The target was an ArsR family transcriptional regulator from the TACK group.

Target sequence: MGLKIRLIKDEEVLLEIPISVAEWSRENLESEMNMIEEEFQKFSRIFSALSNETCMKMMWRFMMKEDSSLRFAELMQSLNLNPKIVWENLGRLSECGFLEKIGRGRYRCSEFGRKAFMLMGLAMRQILDAIEEI

Starting minibinder: QNESSFSKEEITAILGGAAPAAVFLLLEAIRRLEEEGEEDSTLRAEIELDDGGKTITITIEVPVNN

Co-folded model of the target and the binder:
């Protein structure tokens, strides 16, 4: 059993990541662990946000707005969430660069956040389509 | 016919857990292509799950225009 992720540009495979330990040498593992701490934290923050259901529901609300902007109170009311949960997830989305604060209690989805949300949506659609064909 | 070693729920969880990594790779690739000023390209990320008897491939494909 194996899980792989491939990145392809046009028809050229740029990167292939096997999720099988048998395919990793000790030298490759050491090389992977030597990456800069800051890059690891950047990856971790993005992964955390994309894997969080509340964060993705919040991003969807931003995408529904013509100017991609929402107030704190609008998020609470739209999602029926308490203030602590909204604060925590706004922080998570801001730390990874998906949202920008543009005023008192007002946030806007960044261009980076828009791309990330759209790509995650495409991935989820492809997964759902594949599961239905089983 | 053989049964999959994973249920639909398990397959969904495995593929869903890999999706953020694939998205991250696409975002980084898009950023680099935009910095290089490369004209029209197509990026594709594939998530492949192989259990020995079945292979499921999820593809996310996006054009990159400069």
């Amino acid at each position: 059993m194996g899980l792989k992720i491939r990145l392809i540009k046009d028809e050229e495979v740029l990167l292939e990541i096997p999720i099988s330990v048998a395919e990793w040498s000790r030298e490759n593992l050491e090389s992977e662990m030597n990456m800069i701490e800051e890059e690891f934290q950047k990856f971790s923050r993005i992964f955390s946000a994309l894997s969080n259901e509340t964060c993705m529901k919040m991003m969807w609300r931003f995408m529904m707005k013509e100017d991609s902007s929402l107030r704190f109170a609008e998020l609470m009311q739209s999602l029926n969430l308490n203030p602590k949960i909204v604060w925590e997830n706004l922080g998570r989305l801001s730390e990874c660069g998906f949202l920008e604060k543009i005023g008192r209690g007002r946030y806007r989805c960044s261009e980076f956040g828009r791309k990330a949300f759209m790509l995650m949506g495409l991935a989820m659609r492809q997964i759902l389509d594949a599961i239905e064909e089983i | 016919q053989n049964e999959s070693s994973f249920s639909k729920e398990e397959i969904t969880a495995i593929l869903g857990g890999a999706a953020p990594a694939a998205v991250f790779l696409l975002l980084e690739a898009i950023r680099r292509l935009e910095e290089e000023g490369e004209e029209d390209s197509t990026l594709r990320a594939e998530i492949e799950l192989d259990d020995g008897g079945k292979t499921i491939t999820i593809t996310i494909e996006v054009p990159v225009n400069n």

All structures and binding changes described here were computational predictions, not laboratory measurements.

The first mutant carried E46→Y + E48→W on the binder, and its predicted affinity fell below that of the parent, the best design so far. Both glutamates lay on the binder's first strand and formed salt bridges with the target's R6. The aromatic replacements kept the backbone hydrogen bonds to the target's R6 and K4, but could not pair with the arginine's charge, which probably explained the loss.

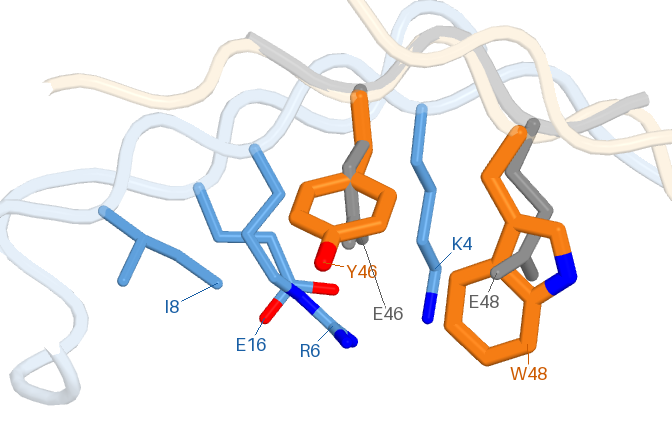
E46→Y + E48→W near the target's K4, R6, I8 and E16, with old side chains gray, new ones orange and target residues blue. Throughout, dashed lines are the polar contacts of just the one model drawn; a bond that most other predictions lack is treated as absent in the text.

In the K8→L + A21→H + E48→W + D51→V mutant, modelled recognition of the target was about the same. On the binder's helix, L8 gave up the target's I131, while H21 gained packing against its I5 and F47. W48 again lost its salt bridge, but the binder's E46 remained, suggesting that one acid beside the target's R6 could suffice. The parent was kept.

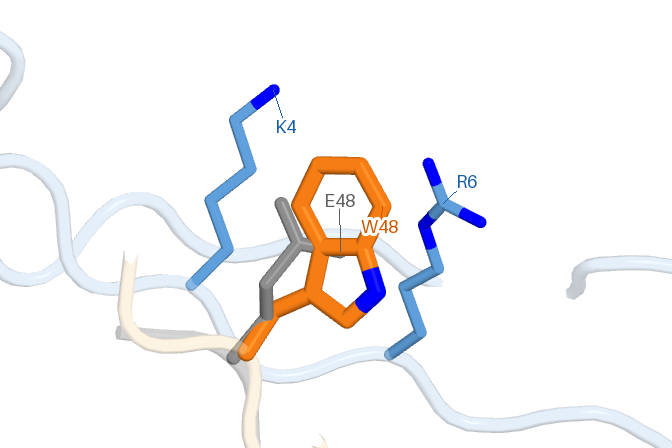
E48→W beside the target's K4 and R6.

For A22→R + F24→W, predicted binding deteriorated sharply, and the complex could not be modelled with confidence. In the parent's helix, A22 had only grazed the target's I5, while F24 rested on its F43 and I46. A long, charged arginine or a wider ring may have been hard to accommodate among these nonpolar residues.

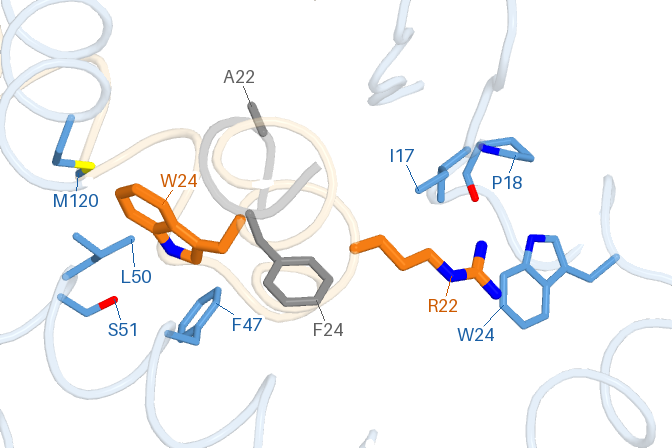
F24→W + A22→R laid onto the parent's pose, with the target's I17, P18, W24, F47, L50, S51 and M120.

The predicted outcome of P20→Y + E38→Y was a loss of affinity. The helix tyrosine kept proline's contacts with the target's F47, L50 and M120 and reached S51, but the binder's I14, A19 and V23 lost packing, as though the ring had displaced them. Replacing the loop residue E38 also removed a salt bridge to the target's K9, so either replacement could have been responsible.

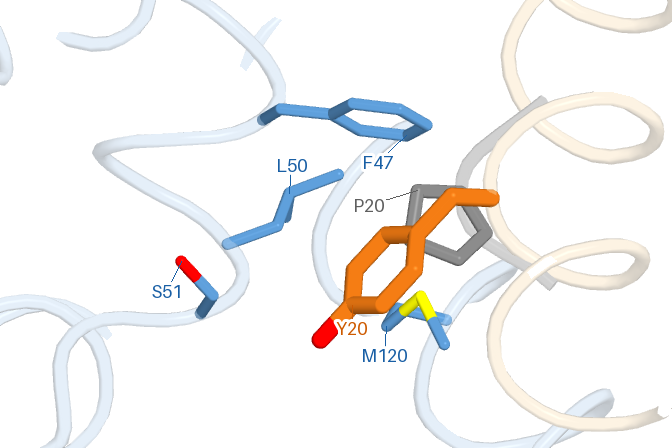
P20→Y with the target's F47, L50, S51 and M120.

Mutant F6→Y + T59→V roughly matched the parent in computed affinity and was not carried forward. The binder's loop residue 6 lost its contact with the target's M1, and position 59, on the second strand, still only brushed the target's Q126. Neither side chain appeared to contribute much.

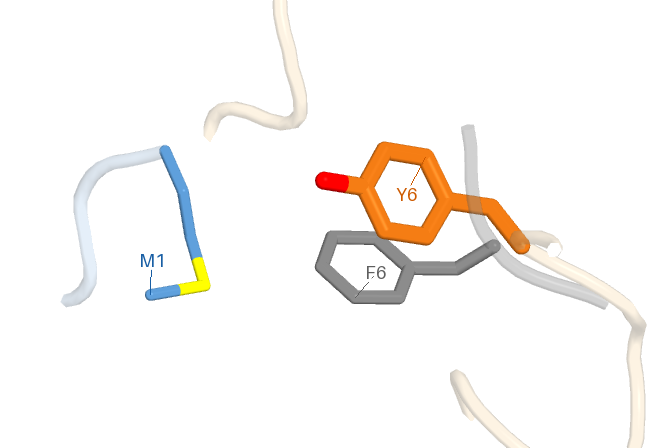
F6→Y near the target's M1.

In the V23→M + E34→Y mutant, predicted recognition was poorer, with no reliable placement of the binder. Its helix residue V23 had sat against the target's L50, L119 and M120, where a longer, flexible methionine may have fitted less well. Tyrosine at 34 also removed the acid that had paired with the target's K115, and the two effects could not be separated.

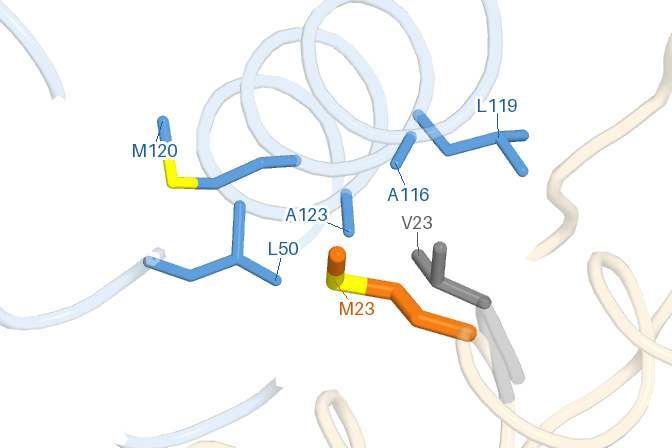
V23→M among the target's L50, A116, L119, M120 and A123.

For L27→F + E46→D, computed binding weakened, and the binding mode became uncertain. The binder's L27 had lain against the target's F112, K115, A116 and L119, a site that might not suit a rigid ring. Aspartate preserved the charge at 46 but shortened its reach toward the target's R6.

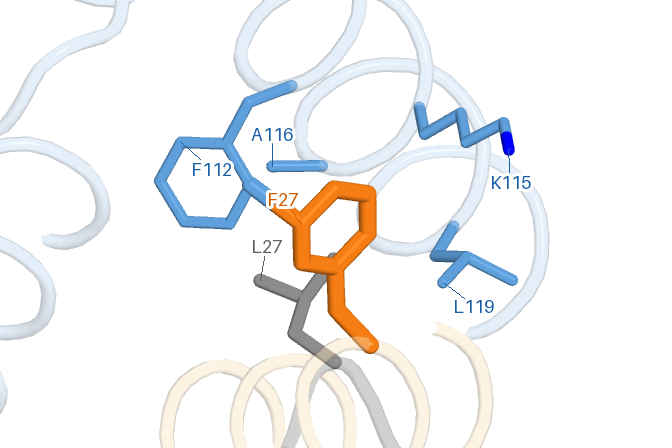
L27→F with the target's F112, K115, A116 and L119.

I11→D + P20→M + L27→R + I58→Y brought a large predicted loss of affinity and no dependable model of the complex. All four binder positions had packed against the target, including I11 on I131 and I58 on Q126 and I127. Burying charges at 11 and 27 would be costly because they would have to shed water, though the larger residues at 20 and 58 may also have contributed.

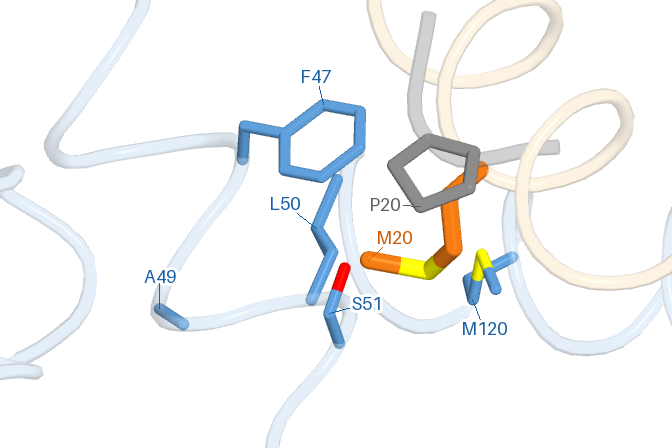
P20→M laid onto the parent's pose, with the target's F47, A49, L50, S51 and M120.

Mutant A22→N + L27→I + E28→S + S41→W had much lower predicted affinity than the parent and could not be placed confidently. Of these binder residues, only L27 had made substantial contact. Isoleucine branches nearer the backbone and may have packed differently, while asparagine brought a polar group near the target's I5. The old contacts did not single out a cause.

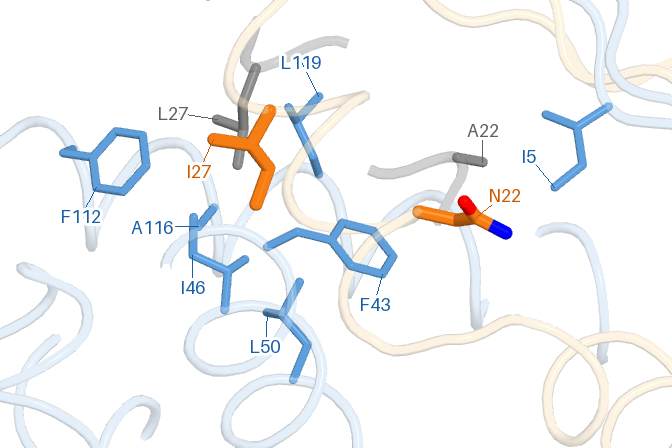
L27→I + A22→N laid onto the parent's pose, with the target's I5, F43, I46, L50, F112, A116 and L119.

In the A21→L + E46→M + D50→E + I58→F mutant, modelled recognition was far poorer, and the pose was unreliable. Methionine could not reproduce the binder's E46 salt bridge with the target's R6, and phenylalanine may have crowded the target's Q126 and I127. Size alone at binder position 21 was a less likely cause, since histidine had been tolerated there.

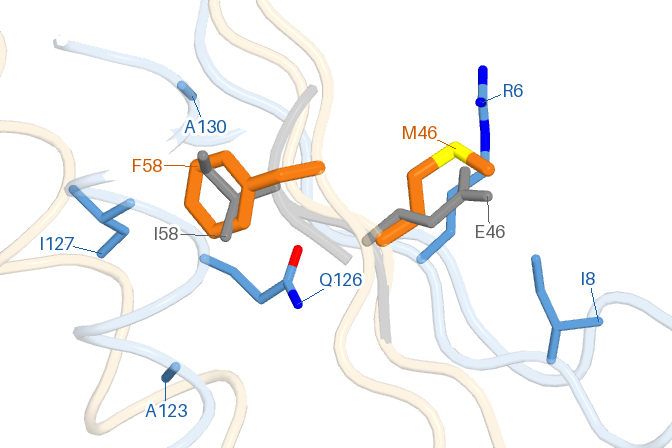
E46→M + I58→F with the target's R6, I8, A123, Q126, I127 and A130.

For I11→V + A19→G + L27→A + E38→P, binding was predicted to deteriorate severely, leaving no trustworthy pose. The helix replacements trimmed side chains that had covered the target's I131, M120 and the patch around F112, and glycine tends to destabilize a helix. Proline also removed the charge facing the target's K9. These losses probably added up.

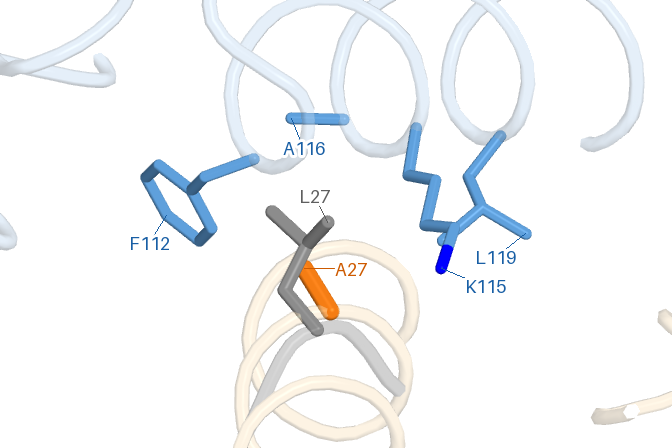
L27→A with the target's F112, K115, A116 and L119.

The computed result for G16→D + A21→V + L26→A + E46→A was reduced affinity, with the binder's position unresolved. The alanines cut back side chains that had packed on the target's L119 and paired with its R6. Aspartate at binder position 16 introduced a charge near the target's nonpolar M120 and I127, another plausible penalty.

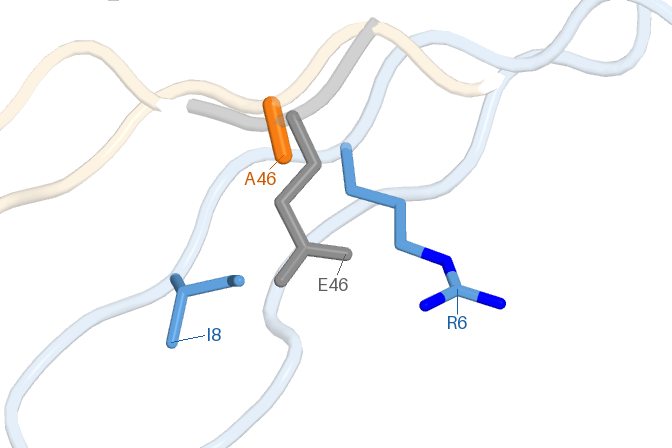
E46→A beside the target's R6 and I8.

Mutant A22→Y + R44→M + L49→I + D50→F fell far below the parent in predicted affinity and gave no convincing complex. The binder's R44 and D50 had hydrogen-bonded to the target's I8 and G2 through the backbone, which the new residues could in principle still do. Position 22 had now been enlarged in three badly scoring mutants, hinting at limited room, although it was never changed alone.

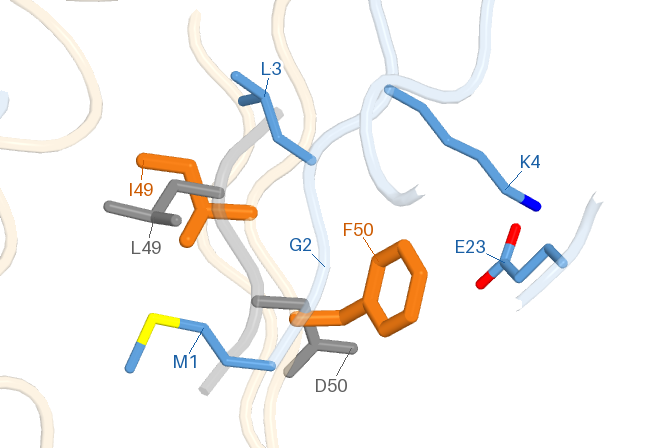
D50→F + L49→I with the target's M1, G2, L3, K4 and E23.

In the P20→V + V23→I + L26→I + I60→L mutant, predicted recognition was better, and it became the parent. Each position kept its target partners: V20 on F47, L50 and M120, I23 on L50, L119 and M120, I26 on L119, and L60 on L122 and A123. The binder's F24 and L49 gained packing and its T59 gained a hydrogen bond to the target's Q126, while its A19 and L27 lost some contacts. Small aliphatic adjustments seemed to refine the fit, but none could be credited individually.

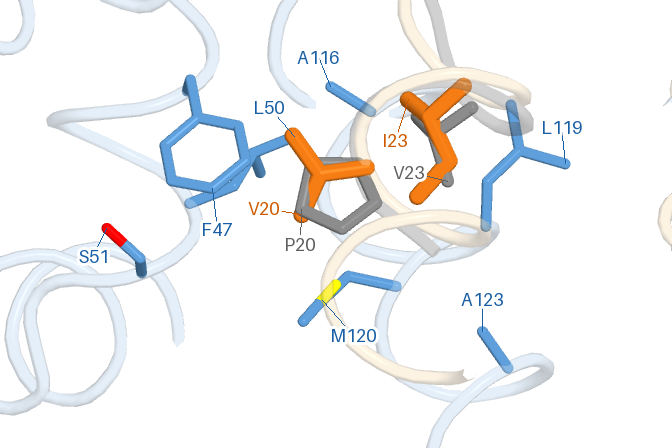
V23→I + P20→V with the target's F47, L50, S51, A116, L119, M120 and A123.

For Q1→I + I58→L, modelled binding was essentially unchanged, so the parent stayed. The binder's first residue had no lasting contact in either form. Leucine at 58 packed on the target's Q126 and I127 just as isoleucine had, suggesting that either aliphatic shape would serve.

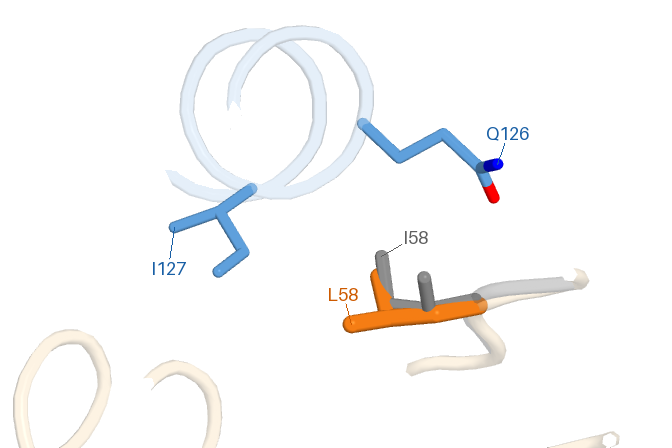
I58→L against the target's Q126 and I127.

A19→P + E28→D + R31→N + A45→E led to a steep predicted loss of affinity and an uncertain pose. The binder's A19 had made only slight contact, but proline lacks the backbone hydrogen a helix needs, and aspartate and asparagine also favor helices less than the residues they replaced. The helix may have suffered, and the binder's R31 could no longer lend its long side chain to the target's F112.

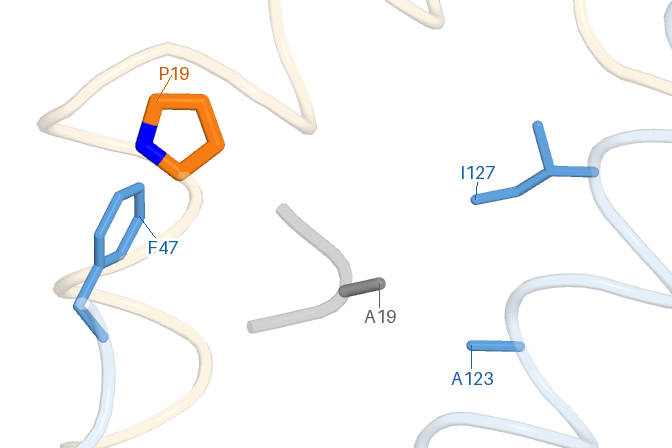
A19→P laid onto the parent's pose, with the target's F47, A123 and I127.

Mutant E34→K + K54→H exceeded the parent in predicted affinity and took its place. The binder's E34 by then hardly touched the target's K115, whereas lysine formed a salt bridge with the target's E111, despite the like charge of K115 nearby. The binder's E28 also paired with the target's K42, and its I23 and I30 gained packing. In the loop, H54 lost lysine's hydrogen bond to the target's E133 and most contact with I134, making position 34 the likelier, though unproven, source of the gain.

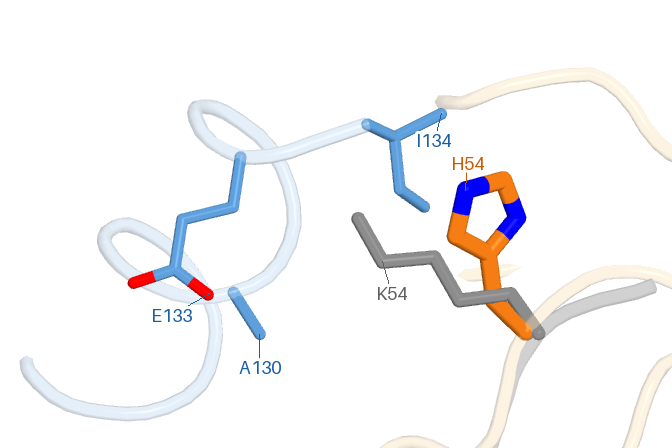
K54→H near the target's A130, E133 and I134.

In the L15→E + A18→G mutant, computed recognition was much poorer, and no pose could be trusted. The binder's L15 had packed on the target's I127, and its A18 on the target's L3. A charge against the first and a missing methyl group against the second probably undermined this nonpolar stretch of the interface.

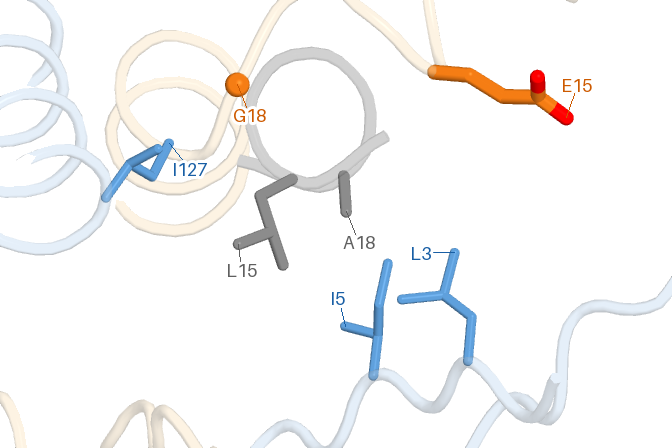
L15→E + A18→G laid onto the parent's pose, with the target's L3, I5 and I127.

For A29→E + E48→D, predicted binding improved, and both replacements were kept. On the binder's helix, E29 packed against the target's L7 and L14, presumably through its methylene groups, where alanine had barely reached L7. On the strand, D48 kept the backbone bond to the target's K4 and restored a salt bridge with R6 that the parent's E48 no longer made. Either could have helped.

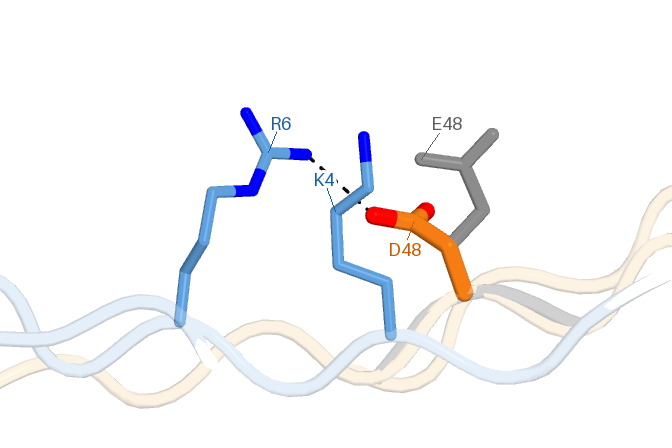
E48→D beside the target's K4 and R6.

That mutant was the best overall, with a confidently modelled interface and far better predicted binding than the starting design. It combined P20→V + V23→I + L26→I + A29→E + E34→K + E48→D + K54→H + I60→L.

Final sequence: QNESSFSKEEITAILGGAAVAAIFLILEEIRRLKEEGEEDSTLRAEIDLDDGGHTITITLEVPVNN

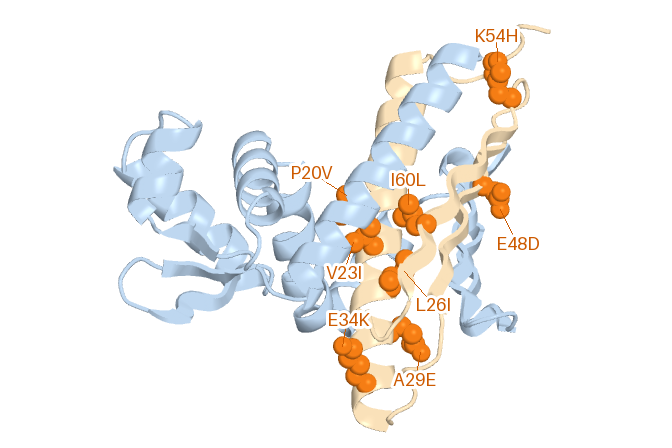
The final complex, with the target pale blue, the binder pale orange and side chains that differ from the start as orange spheres.

The predictions favored a binder that covered the target's nonpolar helical surface with moderately sized aliphatic side chains. Binder V20, I23, I26 and L27 lay against the target's F47, L50, F112, L119 and M120, with binder F24 on the target's F43 and I46. Binder I11, L15, I58 and L60 extended this cover along the target's helix from L122 to I131.

They also favored backbone pairing of binder residues 42 to 50 with the target's G2 to D10, with complementary charges around it and along the helix: binder E46 and D48 for the target's R6, E38 for K9, E28 for K42, and K34 for E111.

Although replacements were always tested in combination, the predictions argued against charges or bulky rings at the aliphatic positions, trimming L26 or L27 to alanine, enlarging A22, replacing E46, and placing glycine or proline at 18 or 19 in the binder's helix.